Designing a minibinder against a bacterial DUF2147 domain-containing protein

A phenylalanine in a loop, the first of three in a row, is the landmark of our site on this bacterial DUF2147 domain-containing protein.

The target: MRNLATLLALIFTTALSAQDITGRWVTIDDNTGKRRSVVEITLKNGKASGRIVEIFDKSKVNNTCEVCTDDRKGKRVLGMEIIRDMEKDGDEWEDGTILDPDNGKVYDCKLWVENGRLMVRGYVAFFFRTQTWVRE

The starting binder, 67 residues long: QPPPIEQEMEGAKEFMEALENGDDEAVMKMLEEVEEKLGDGEDSEDAEEIFAMLMEMLEEVLEKKQQ

Predicted complex (target, then binder):
């Protein structure tokens, strides 16, 4: 009984450390099907944000977002916070935004984990697309 | 191949109702949001597709009013 309770506590402790949307996620270029970047999602004060921590095409690692229209204009894409202000609502995160550094547009965003993959939904009004990112 | 563009049912319904009711302010607000986020069509294929979908919705409403 003591050994079973200790084993169950270890399993339960490991499960309690499971991160909902946090961690490092590999993004896919929709046009080529190849790995594009790694985005790291972290929590601060109960809100989630995401930052590009790796770009696989090494010819693009020094690219800047000249097409951005906010505080990110002219900033290096590598290291950029592209997901901002996500708030947890049940099993989903919403009320935040995602920026596409290629066109500088900012979209309302919804995130959730499904079968170990991060579902990333970007909105234009009531229209949306859903991308799938894979844990690193 | 990018994932398909989809519509949230409730938002699409509200837009159709605004068109049917002649709520020009609500309609223009929606069109301005789409243009702001996507531009006028030269910047992405998504803008052209979404504007085409919106024009189909408008045409459908106008046809219903002619009946």
């Amino acid at each position: 009984m003591r050994n079973l309770a200790t084993l169950l506590a270890l399993i339960f402790t490991t499960a309690l450390s499971a991160q909902d949307i946090t961690g490092r996620w590999v993004t896919i270029d929709d046009n080529t099907g190849k790995r594009r970047s790694v985005v790291e999602i972290t929590l601060k004060n109960g809100k989630a944000s995401g930052r590009i921590v790796e770009i696989f095409d090494k010819s693009k690692v020094n690219n800047t977002c000249e097409v951005c229209t906010d505080d990110r204009k002219g900033k290096r894409v590598l290291g950029m916070e592209i997901i901002r202000d996500m708030e947890k609502d049940g099993d989903e995160w919403e009320d935040g935004t995602i920026l596409d550094p290629d066109n500088g547009k900012v979209y309302d965003c919804k995130l959730w984990v499904e079968n170990g993959r991060l579902m990333v939904r970007g909105y234009v009004a009531f229209f949306f697309r859903t991308q799938t990112w894979v844990r690193e | 191949q990018p994932p398909p563009i989809e519509q949230e049912m409730e938002g699409a319904k509200e837009f159709m109702e605004a068109l049917e009711n002649g709520d020009d302010e609500a309609v223009m607000k929606m069109l301005e949001e789409v243009e702001e986020k996507l531009g006028d069509g030269e910047d992405s294929e998504d803008a052209e597709e979404i504007f085409a979908m919106l024009m189909e919705m408008l045409e459908e409403v106008l046809e219903k009013k002619q009946q």

That landmark is target F126, followed by F127, F128 and R129 on a strand. The binder began with its N-terminal loop along this strand and its three helices against target residues 124 to 127. Every structure and binding outcome here came from computation, not experiment. Each design mutated the baseline, the best binder so far, and was compared with it.

1. We began with P4->A + L38->A, and predicted binding was sharply reduced. Binder P4 had only grazed the target, while L38, in helix 2, had rested against target V124. The variant could not be placed reliably. Shortening the leucine may have removed useful hydrophobic cover, although losing the proline's stiffness could also have mattered.

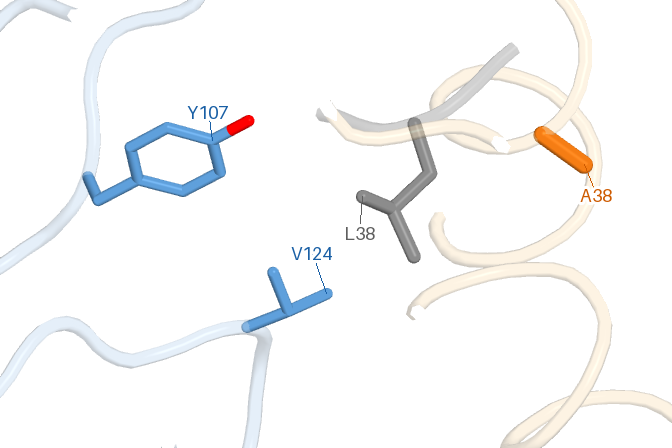
L38->A near target Y107 and V124, with the old side chain gray, the new one orange and target residues blue. Here and below, any dashes link polar atoms that lie close in one sampled model; the text follows the consensus of the predictions, so the two can differ.

2. P2->Q + P4->M + E8->W + K37->L was expected to hurt badly. In the binder's loop, E8 had hydrogen-bonded to target Y123, and K37 in helix 2 had formed a salt bridge with target D108. No dependable complex emerged. Tryptophan may have been too bulky, and leucine cannot pair with a charge, but neither was tested alone.

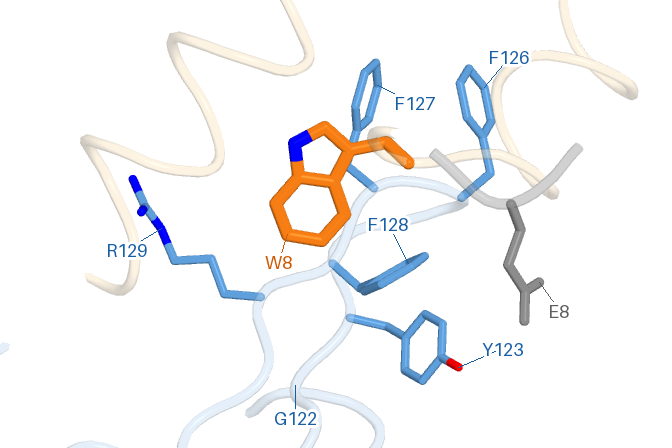
E8->W beside target Y123, F126 and F128.

3. With D46->Q + E49->Y, predicted binding fell steeply. Both positions lie in helix 3, where D46 had made a salt bridge with target R129 and E49 had brushed it. The model found no convincing placement, plausibly because two negative charges had vanished from beside an arginine.

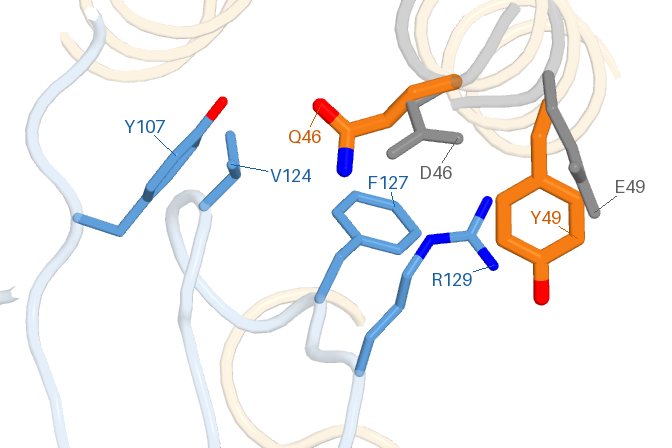
D46->Q + E49->Y near target F127 and R129.

4. Next came E6->Y + F15->W, which greatly reduced predicted binding. Binder E6 had lain against target F128, their backbones hydrogen-bonded, and F15 in helix 1 had met target F126. The larger side chains may have fitted poorly, but with the binding mode uncertain, that remained a guess.

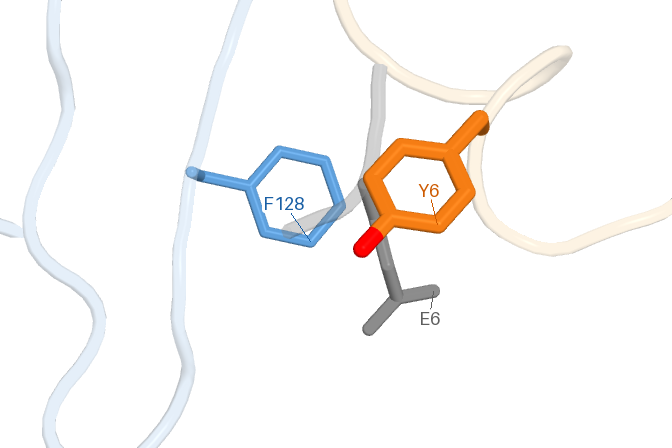
E6->Y beside target F128.

5. P2->K + E8->T + E20->M + L58->V improved predicted binding and became the baseline. Binder K2 settled against target D30 and R129, despite sharing the arginine's charge, and took over Q1's backbone hydrogen bond to D30. Binder T8 gave up the hydrogen bond to target Y123 but kept the backbone bond to F126 and contact with F128. Threonine favors extended chains, which may suit a loop running alongside a strand. Positions 20 and 58 had no lasting target contact, and no single mutation could be credited.

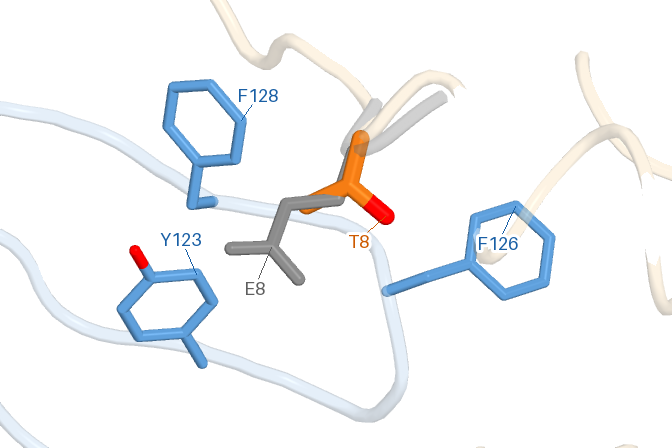
E8->T among target Y123, F126 and F128.

6. For K2->W + V34->S, the prediction was a large loss of binding. Binder K2 had sat between charged target residues, and V34 in helix 2 had touched target V124. No reliable arrangement was found. Tryptophan may have suited those charges poorly, or serine may have weakened a hydrophobic contact.

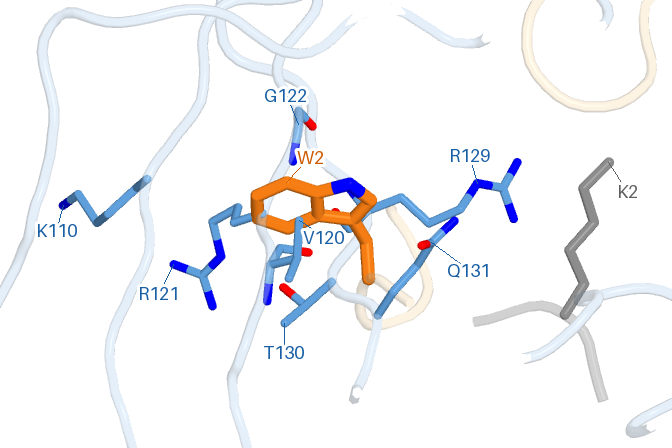
K2->W with target R129, T130 and Q131.

7. E6->I + I50->E was expected to hurt severely. Binder E6 had adjoined target F128, and I50 in helix 3 had leaned on target F127. The complex became uncertain. Pressing a carboxylate against a phenyl ring is usually costly, which offered one likely cause.

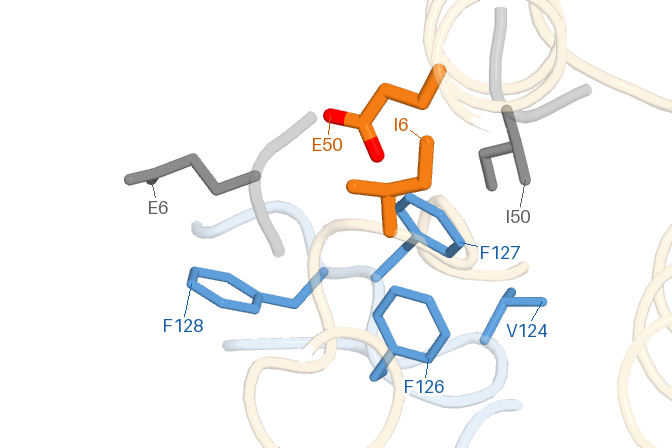
E6->I + I50->E around target V124, F127 and F128.

8. After P3->K + E6->F + E33->L + G39->S, predicted binding was much reduced. Binder P3 had touched target D30, T130 and Q131, its backbone bonded to R129, while E33 had hydrogen-bonded to the backbone of target A125. Leucine's side chain cannot make that bond, and lysine may have loosened the loop. Without a trustworthy placement, these effects could not be separated from those at binder positions 6 and 39.

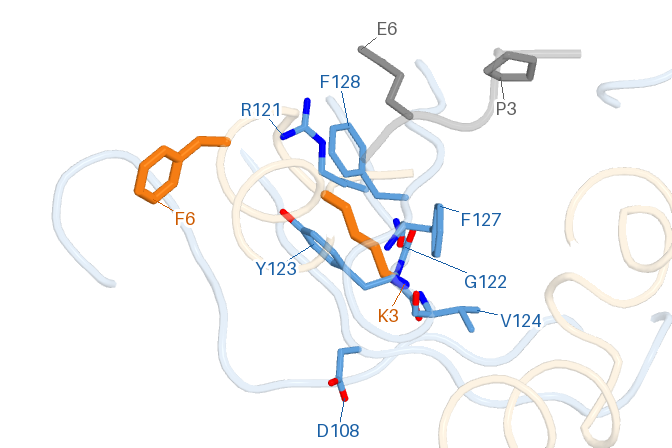
P3->K + E6->F near target Y123, F127 and F128.

9. E6->P + Q7->F + A12->S + L54->P strongly reduced predicted binding. The original binder residues had all touched the target's run of phenylalanines, and the variant had no clear position there. Proline lacks a backbone amide hydrogen, so it may have disrupted pairing with target F128 at position 6, or bent helix 3 at position 54.

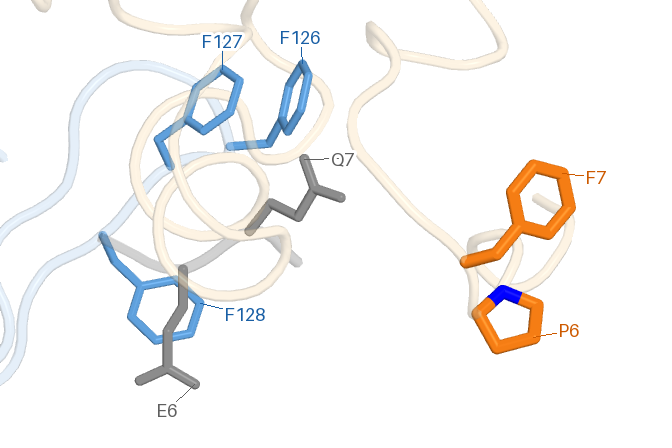
Q7->F + E6->P along target F126, F127 and F128.

10. We then saw Q1->H + E6->A + E33->M + I50->L, expected to hurt greatly. Binder Q1 had hardly met the target, but E6, E33 and I50 had contacted target F128, A125 and F127, respectively. The model could not settle on a complex. Every replacement of E6 had now accompanied a large predicted loss, though always alongside other mutations.

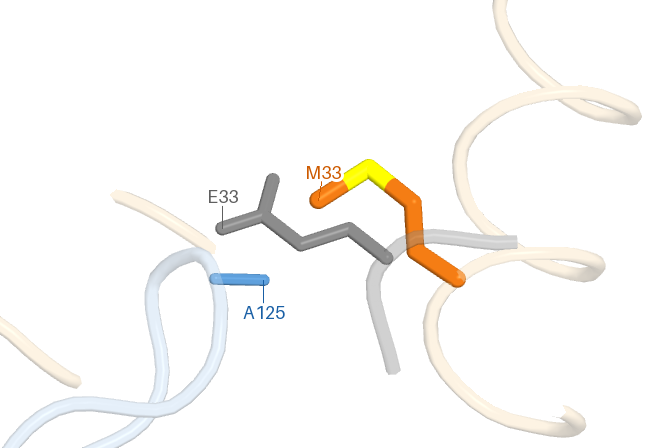
E33->M beside target A125.

11. Predicted binding dropped a long way with I50->W + L54->I. Both helix 3 positions still touched target F127, and binder E49 even gained a salt bridge with target R129. The contacts did not explain the loss, although tryptophan may have fitted awkwardly in isoleucine's place.

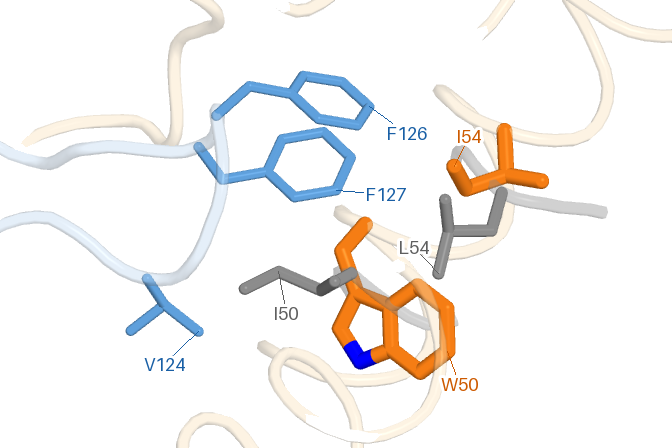
I50->W + L54->I facing target V124, F126 and F127.

12. Q7->P + G41->D was expected to help, and both mutations joined the baseline. Binder P7 kept the glutamine's contacts with target F126 and F127, perhaps stiffening the loop while offering the rings a nonpolar surface. D41, in the loop after helix 2, newly reached target K105, an opposite charge, though without a salt bridge. Binder I50 gained contact with target V124 as V34 lost it, and E33 lost its hydrogen bond to target A125.

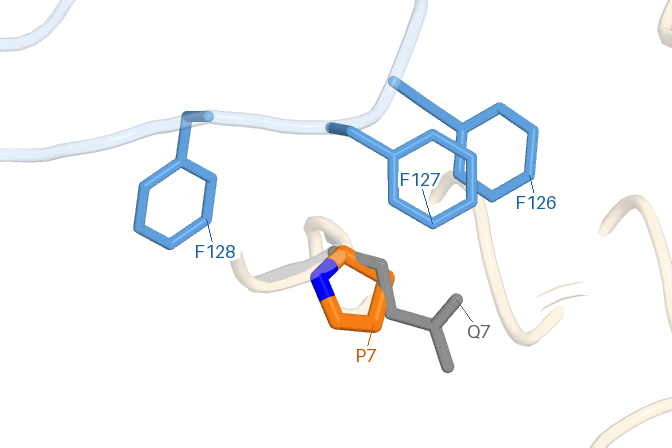
Q7->P against target F126, F127 and F128.

13. With M53->L + L54->I, predicted binding improved, and the pair was carried forward. Both helix 3 residues stayed against target F127, although position 54 let go of F126. Binder V34 now reached F127 too, and E49 formed a salt bridge with target R129. Branched aliphatic side chains may have enclosed the ring more snugly. Since L54->I had also appeared in design 11, tryptophan looked the likelier culprit there.

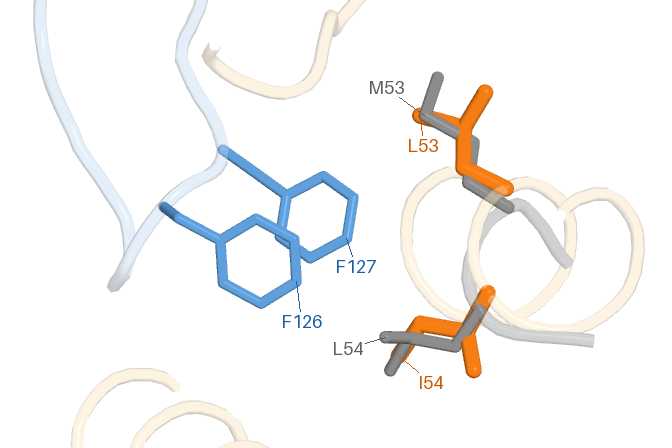
M53->L + L54->I beside target F126 and F127.

14. D46->S + I50->F left predicted binding greatly reduced. Binder S46 lost the salt bridge with target R129, while F50 kept F127 but traded V124 for F126. Helix 2 gained hydrogen bonds, yet the binder's N-terminal loop shed contacts with target D30, R129 and T130. The missing charge, the larger ring or both may have shifted the fit.

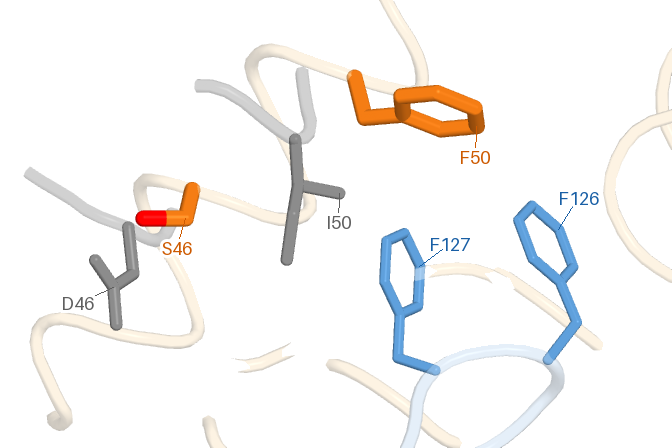
D46->S + I50->F near target F126 and F127.

15. K2->P + P7->Q restored two starting residues and was expected to hurt heavily. Binder P2 kept target D30 but lost R129, while Q7 still met target F126 and F127. Next door, binder T8 no longer nestled against target Y123 and F126, and M30 also left F126. The two positions may therefore have helped to seat their neighbors.

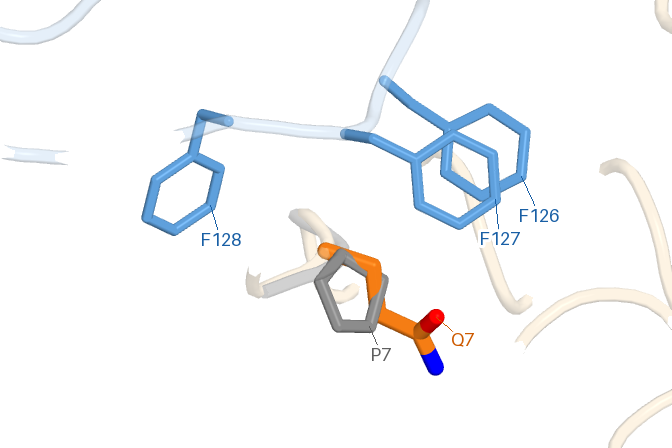
P7->Q alongside target F126, F127 and F128.

16. Under P3->I + A12->D + M30->Q + L38->Q, predicted binding was far weaker. Binder P3 had lain along target R129 to Q131, A12 had skimmed F126, and M30 and L38 had covered F126 and V124. No credible complex resulted, perhaps because polar side chains now faced hydrophobic ones, or because the loop had lost a proline.

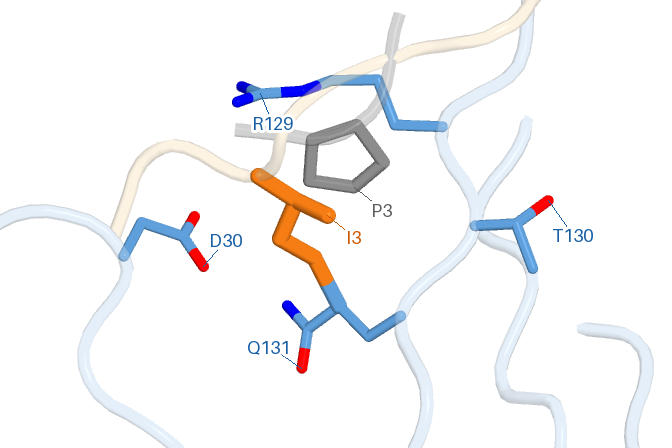
P3->I near target D30, R129, T130 and Q131.

Design 13 was the best overall, with a confidently modelled interface and predicted binding far above the start. It carried P2->K + Q7->P + E8->T + E20->M + G41->D + M53->L + L54->I + L58->V.

Its sequence: QKPPIEPTMEGAKEFMEALMNGDDEAVMKMLEEVEEKLGDDEDSEDAEEIFALIMEMVEEVLEKKQQ

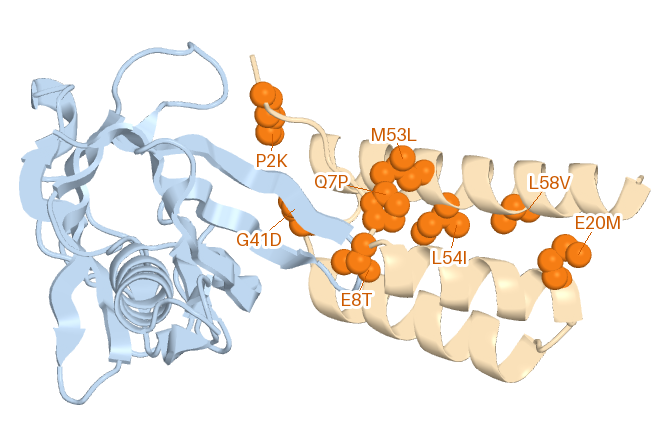
The final complex, with the target pale blue, the binder pale orange and side chains that differ from the start as orange spheres.

So what does this target want? The predictions favored an extended binder loop with K2, P3, E6, P7 and T8, in which the backbones of positions 3, 6 and 8 hydrogen-bonded to target R129, F128 and F126. They favored hydrophobic cover: binder F15, M30 and M57 on target F126, binder I5, V34, I50, L53 and I54 around target F127, and binder L38 on target V124. Acidic binder residues suited the basic edges, with D46 and E49 at target R129 and D41 by target K105.

The predictions disfavored designs that put polar groups into the hydrophobic patch, removed the charge at binder position 46, or replaced binder P3, E6 or I50, including with aromatics at the last two. Because mutations always came in groups, these preferences are better supported for combinations than for any one residue.